The target was the N(2)-fixation sustaining protein CowN.

Target sequence (residues cited without a chain prefix): MECVKDRYVTFSNIDCYENAALVLDAMNELFELEPDSKNSLWINFMKKIPQNYREEFKKGDEFDTLYLVCANVFYIYDLFEDFEFEKGLEVLEQVELECC

Starting antibody Fv (heavy chain, HC; light chain, LC; each numbered sequentially): VH: QVQLVQSGAEVKKPGASVKVSCKGSGYFFLVYVIHWVRQAPGQRLEWIGEIYTGSGEIKYNQKFKGRVTLTVDISASTAYMELSSLRSEDTAVYYCARAGKKKSVGFPIWGQGTLVTVSS VL: DVVMTQSPLSLPVTPGEPASISCRSSQSLVDSKGKTYLNWYLQKPGQSPQLLIHGASRRFSGVPDRFSGSGSGTDFTLKISRVEAEDVGVYYCMQNLEDPLTFGQGTKVEIK

Structure prediction before any mutation:
Amino acid sequence: MECVKDRYVTFSNIDCYENAALVLDAMNELFELEPDSKNSLWINFMKKIPQNYREEFKKGDEFDTLYLVCANVFYIYDLFEDFEFEKGLEVLEQVELECC
Amino acid sequence: QVQLVQSGAEVKKPGASVKVSCKGSGYFFLVYVIHWVRQAPGQRLEWIGEIYTGSGEIKYNQKFKGRVTLTVDISASTAYMELSSLRSEDTAVYYCARAGKKKSVGFPIWGQGTLVTVSS
Amino acid sequence: DVVMTQSPLSLPVTPGEPASISCRSSQSLVDSKGKTYLNWYLQKPGQSPQLLIHGASRRFSGVPDRFSGSGSGTDFTLKISRVEAEDVGVYYCMQNLEDPLTFGQGTKVEIK
């Protein structure tokens, strides 16, 4: 068994729905800073997300917020890279590692 | 948490085969690529191949062509690497690793390793 | 195959001092879109490797900021600004632009 106490990354107290919310926060922050970043793909994506995604994790018959974030990790990386949004890249990388 | 747990150490004779398992947990198994990498004692890491768990698409390092088989059991969230016609130089720790969704990220998650010893 | 060459292969260090590790590839690791496919890993004694740096210069989540990567094309450098005891182990560079994916020989960092 590998000893995990000497690794830089450790896992404790993971709340994956809060982690998905942090990614959604970062996306919304980018959309406000750079309105051109919110293209038709992201407009449609956000329609699937409950407006209060910290209290409601599923909108109707849609998949929940954790699934929606993790299934689209590749495209969210591209979004953050294209607009050089380092805060978003750091958040997404951590959330992918912990929860996806 | 995202985790890869491998099967235990194996001792084999030359000419035999070994099958190493790699069970994934805490993540969407079908979304990620599993790579296999080995390390002989005191040597550098060596890439064996990869399997796309959702599609079953496989790429092999040509060095292992004809001797290695990568498979998955989706219902068990487990990837397997089988190496046949074993030789003493196949003695190594065998790792599974999960690639990040962006290829450039490399391997953020590794199994604990499985020692395979080949001796007569 | 892309050959990855590291130097030095052994690097004894005094805690608190900087360390620098070189990696050279036999061909460019930059794709047509300008992305660089160079990783740095640390393998601590008795452990599986852990990712430190990707894209030549991007620190992976949770990795201390005393680690930094630089370089482009074929020449790359990993720097540790102030080496700590927990940083001992073997450092590997890896390219993942071309199959087969290939690693450097490793640089063993140990406390002097």

All structures and binding changes described here were computed predictions, not experimental observations.

## Round 1

HC F28L and LC F60M replaced two aromatic residues. HC Phe28 (CDR-H1) had contacted Tyr67, Cys70 and the Cys100 backbone, and LC Phe60 (CDR-L2) had rested against Glu93 and Leu97. The pair was expected to reduce affinity relative to the starting design. No reliable pose emerged, but either ring may have supplied useful packing.

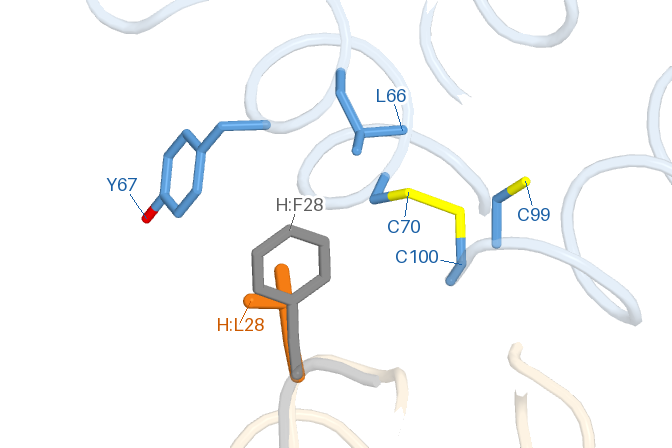
HC F28L overlaid on the earlier pose, with the old side chain gray, the new one orange and target residues, including Tyr67, Cys70 and Cys100, blue. Each close-up shows one of several predicted models, with close polar atoms joined by dashes; some don't hold up in repeat predictions, and the text doesn't count them.

## Round 2

HC K102Y was combined with LC K35E and S61K. HC Lys102 (CDR-H3) had formed salt bridges with Asp78 and Glu81, LC Lys35 (CDR-L1) had paired with Glu81, and LC Ser61 (CDR-L2) had hydrogen-bonded to Glu93 and Gln94. Reduced affinity was expected. The new contacts were uncertain, although removing two positive charges and adding a negative one probably suited the acidic patch poorly.

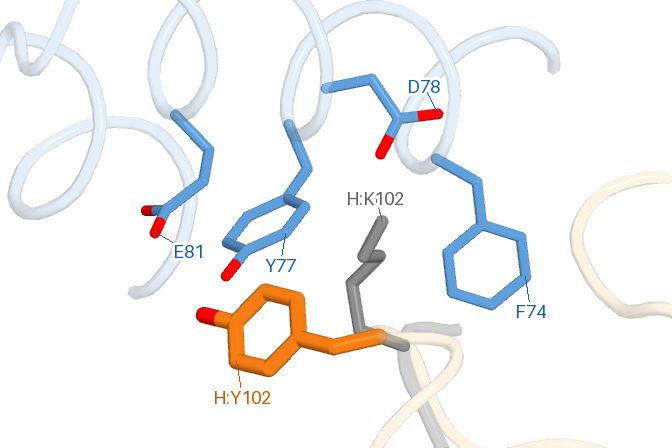
HC K102Y beside Phe74, Tyr77, Asp78 and Glu81.

## Round 3

HC G100A and P108I altered CDR-H3 residues that grazed Glu96 and Leu97, respectively, while LC F60R replaced the ring against Glu93 and Leu97. Together they were expected to reduce affinity. Without a dependable structure, altered loop geometry and lost aromatic packing remained only possible causes.

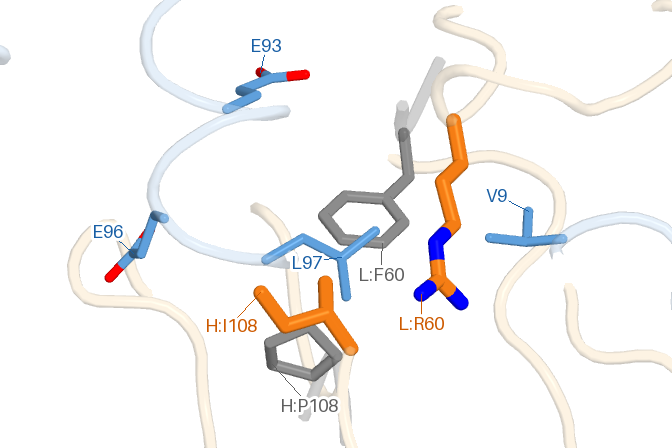
LC F60R and HC P108I with Val9, Glu93, Glu96 and Leu97.

## Round 4

HC K101L and K102R and LC K35Y replaced three lysines. The first, in CDR-H3, had contacted Val73 and Glu96; the others had formed the salt bridges around Glu81. The variant was expected to have reduced affinity. It could not be placed reliably, but disturbed charge pairing was a plausible cause.

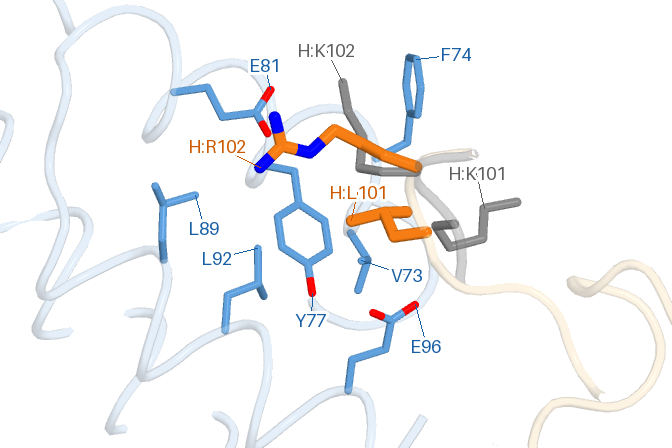
HC K101L and K102R overlaid on the earlier pose near Val73, Tyr77, Glu81 and Glu96.

## Round 5

HC G26N and I109T accompanied LC F60G. HC Gly26 (CDR-H1) had skimmed Cys99, while HC Ile109 (CDR-H3) and LC Phe60 both lay against Leu97. A reduction in affinity was expected. The pose was unresolved, though the smaller side chains may have left hydrophobic Leu97 uncovered.

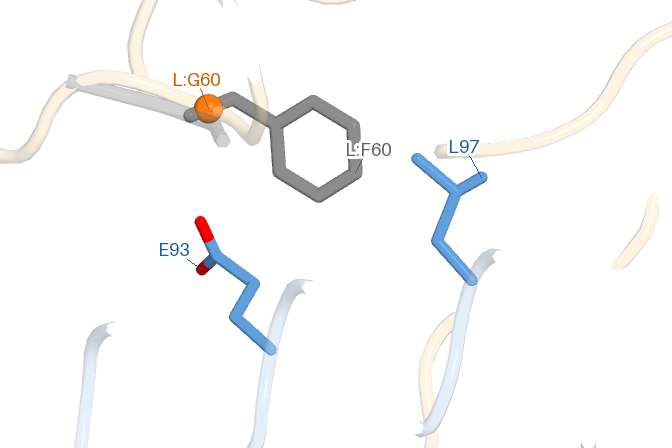
LC F60G overlaid on the earlier pose beside Glu93 and Leu97.

## Round 6

HC Y32H changed a CDR-H1 tyrosine that hydrogen-bonded to Glu96 and touched Cys100. This mutation alone was expected to reduce affinity. No trustworthy pose was obtained; the shorter histidine perhaps could not span the same contacts.

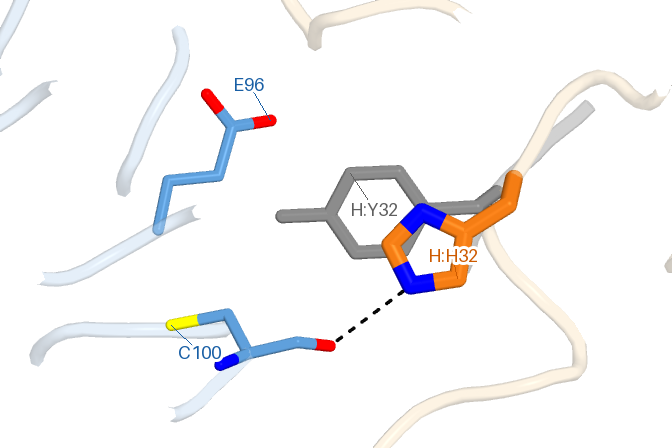
HC Y32H with Glu96 and Cys100.

## Round 7

HC K101E, LC F60N and LC S61L altered residues that collectively contacted Val73, Glu93, Gln94, Glu96 and Leu97. The set was expected to reduce affinity, so the starting design remained the current lead. Its binding geometry was uncertain, but repulsion near Glu96 or loss of the aromatic ring could have contributed.

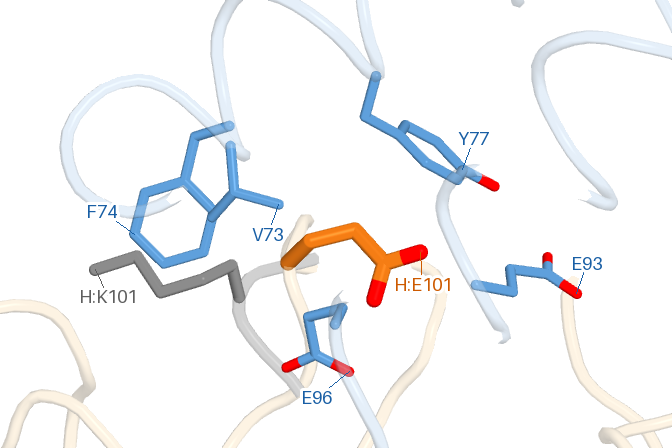
HC K101E near Val73, Glu93 and Glu96.

## Round 8

LC S61Y enlarged the serine that hydrogen-bonded to Gln94 and, through its backbone, to Glu93. It was expected to enhance affinity greatly, and the variant became the current lead. LC Tyr61 kept the backbone bond, added packing against Leu97 and hydrogen-bonded to Glu98 instead of Gln94. HC Arg98 also gained a bond to the Glu96 backbone. The ring probably helped by covering more of the target helix.

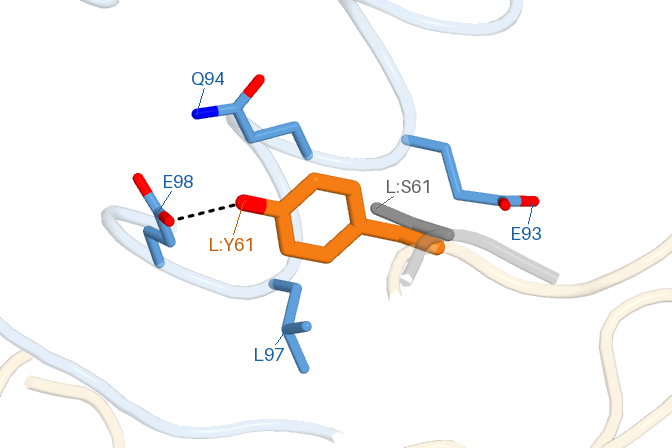
LC S61Y with Glu93, Gln94, Leu97 and Glu98.

## Round 9

HC F28N and K101L were combined with the reversion LC Y61S. HC Phe28 had contacted Leu66, Tyr67, Cys70 and Cys100; HC Lys101, Val73, Phe74 and Glu96; and LC Tyr61, the helix around Leu97. Sharply reduced affinity was expected. No pose was dependable, but undoing round 8 likely explained part of the loss.

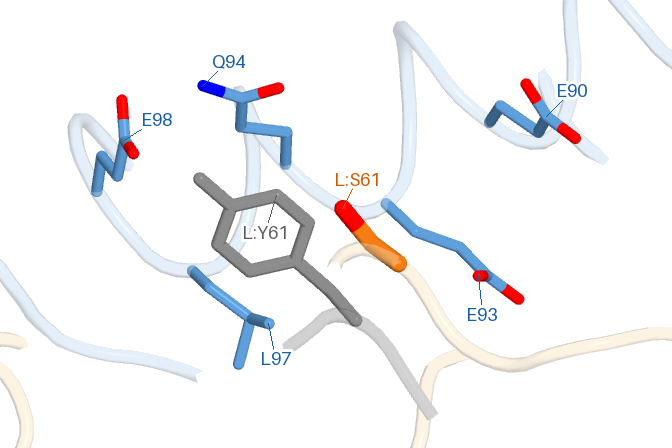
LC Y61S near Glu93, Gln94, Leu97 and Glu98.

## Round 10

LC R58V replaced a CDR-L2 arginine that, in the current lead, formed a salt bridge with Glu86 and leaned on Leu89. The mutation was expected to reduce affinity greatly. Although its contacts could not be assigned, a short, neutral valine presumably lacked the necessary reach and charge.

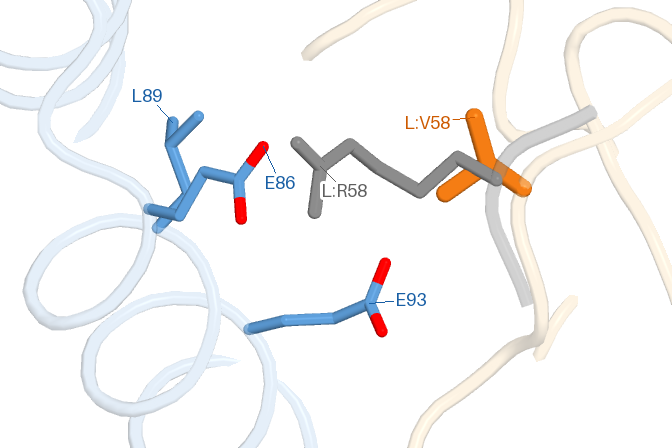
LC R58V with Glu86, Leu89 and Glu93.

## Round 11

HC F28R and K101M replaced the ring against Leu66, Tyr67, Cys70 and Cys100 and the lysine against Val73, Phe74 and Glu96. Affinity was expected to stay about the same, and the current lead was retained. HC Arg28 bonded only to the Cys70 backbone, whereas HC Met101 nestled among Val73, Tyr77, Leu92, Glu93 and Glu96. Nearby HC contacts shifted from Cys99 and Cys100 toward Phe74 and Leu97. Gains and losses may have cancelled.

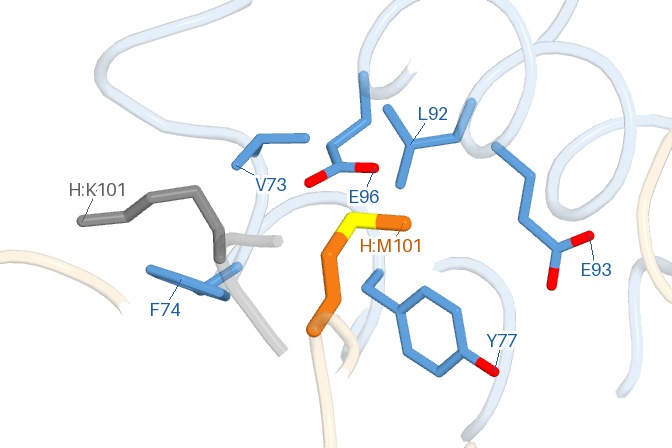
HC K101M among Val73, Tyr77, Leu92, Glu93 and Glu96.

## Round 12

HC K101L and LC F60Y changed the lysine contacting Val73, Phe74 and Glu96 and the phenylalanine against Glu93 and Leu97. The pair was expected to enhance affinity and was carried forward.

HC Leu101 kept its backbone bond to Glu96 and extended its packing to Tyr77. LC Tyr60 preserved the ring contacts and hydrogen-bonded to Glu96 and the Glu93 backbone. HC Gln1 and Val2 gained backbone bonds to Glu98 and Leu97, while HC Phe28 lost its Cys100 bond and HC Tyr32 lost contact with Glu96. Either mutation could have supplied the benefit, and the losses with HC K101L in rounds 4 and 9 may have arisen from its partners.

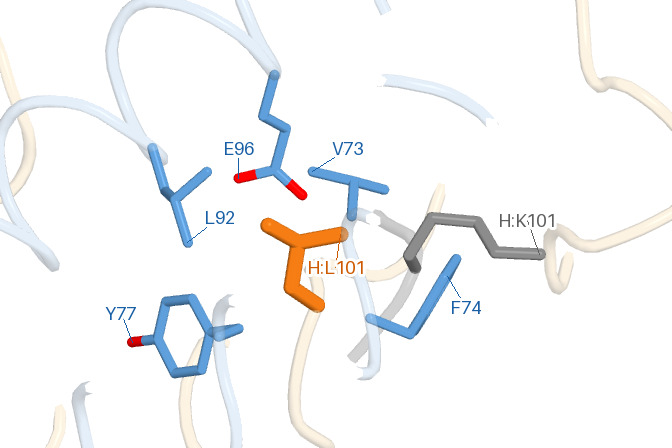
HC K101L with Val73, Phe74, Tyr77 and Glu96.

## Round 13

HC Y27G, V31L and V105I changed residues at the interface edge. In CDR-H1, HC Tyr27 had brushed Cys99 and Cys100 and HC Val31 had rested on Phe74; in CDR-H3, HC Val105 had scarcely reached Tyr77. Enhanced affinity was expected, and all three entered the current lead.

HC Ile105 now pressed against Tyr77, whereas HC Gly27 and Leu31 made only marginal contacts. HC Phe28 regained its Cys100 backbone bond, although bonds to Arg7 and Tyr8 were lost elsewhere. Added packing or a more flexible CDR-H1 may have helped, but no mutation was isolated.

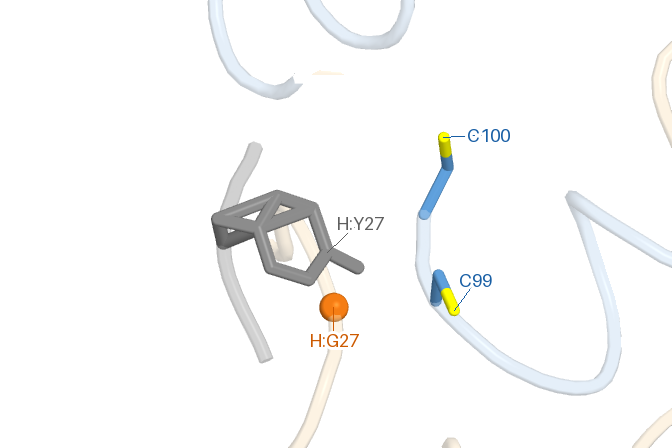
HC Y27G beside Cys99 and Cys100.

## Round 14

HC Y32K and P108V were joined by LC K35T. HC Tyr32 had contacted Phe74 and Cys100, HC Pro108 had grazed Glu96 and Leu97, and LC Lys35 had paired with Glu81. The combination was expected to reduce affinity greatly.

HC Lys32 kept only a bond to the Cys100 backbone, HC Val108 remained peripheral, and LC Thr35 made no stable contact. HC Gln1, Val2 and Leu101 lost their backbone bonds. These losses apparently outweighed gains that included a salt bridge from HC Arg98 to Glu96.

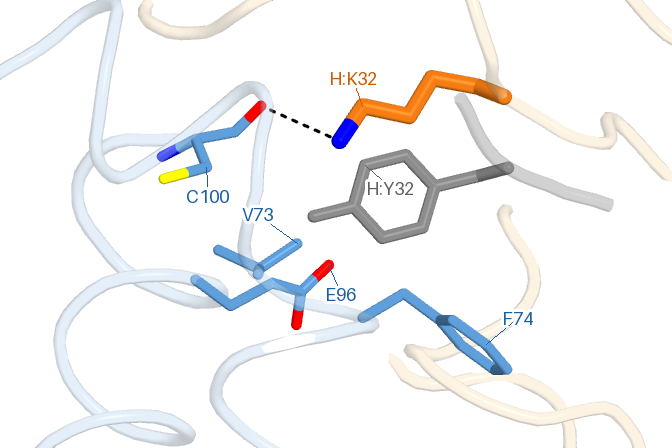
HC Y32K with Val73, Phe74, Glu96 and Cys100.

## Round 15

HC Y32V replaced the tyrosine that lay against Phe74 and bonded to the Cys100 backbone. Reduced affinity was expected, leaving the current lead unchanged. HC Val32 made no persistent contact, and HC Ile109 lost its packing against Leu97. As with histidine and lysine, the replacement probably could not reproduce tyrosine's combination of ring and hydroxyl.

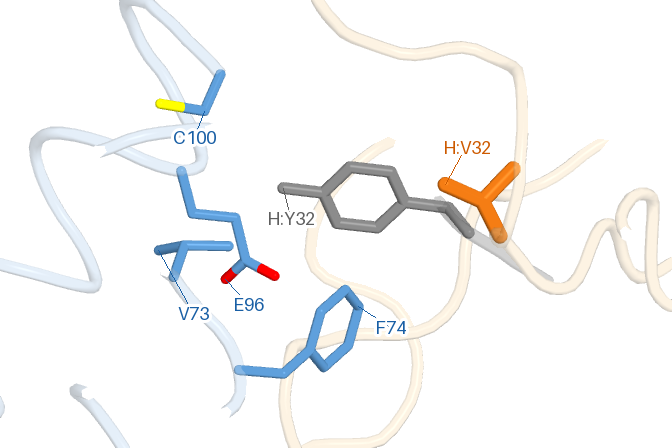
HC Y32V near Val73, Phe74, Glu96 and Cys100.

## Final design and target preferences

The best design, from round 13, carried HC Y27G, V31L, K101L and V105I with LC F60Y and S61Y. Its interface was modelled with confidence, and the mutations together were expected to enhance affinity greatly over the start.

Final sequence: VH: QVQLVQSGAEVKKPGASVKVSCKGSGGFFLLYVIHWVRQAPGQRLEWIGEIYTGSGEIKYNQKFKGRVTLTVDISASTAYMELSSLRSEDTAVYYCARAGLKKSIGFPIWGQGTLVTVSS VL: DVVMTQSPLSLPVTPGEPASISCRSSQSLVDSKGKTYLNWYLQKPGQSPQLLIHGASRRYYGVPDRFSGSGSGTDFTLKISRVEAEDVGVYYCMQNLEDPLTFGQGTKVEIK

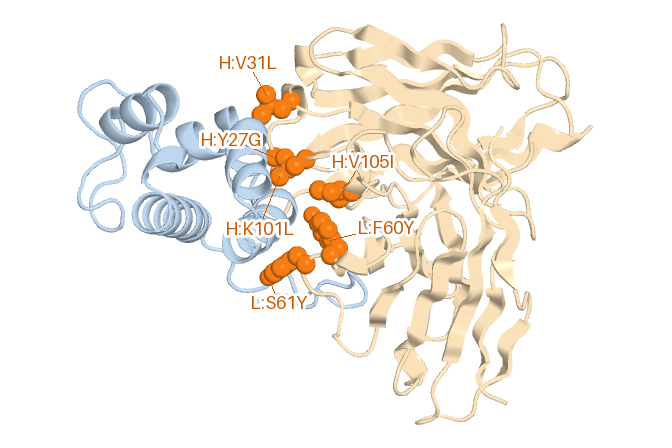
The final complex, with the target pale blue, the binder pale orange and side chains differing from the start as orange spheres.

The predictions favored tyrosines at LC 60 and 61, combining packing and hydrogen bonds around Glu93 and Leu97; only LC Tyr61 was tested alone. They also favored designs with aliphatic side chains at HC 101 and 105 near Tyr77, and tyrosine at HC 32. Positive charge appeared to suit HC 102 and LC 35, facing the Asp78 and Glu81 patch. Arginine was preferred to valine at LC 58, although its salt bridge was absent from the final model. HC Phe28 against Tyr67 and Cys70, HC Ile109 against Leu97, and untested LC framework contacts around Tyr8 also carried the interface.

The predictions disfavored replacing HC Tyr32, as well as combinations that removed the ring at LC 60 or the lysines facing Glu81, or placed an acidic residue beside the target's glutamates.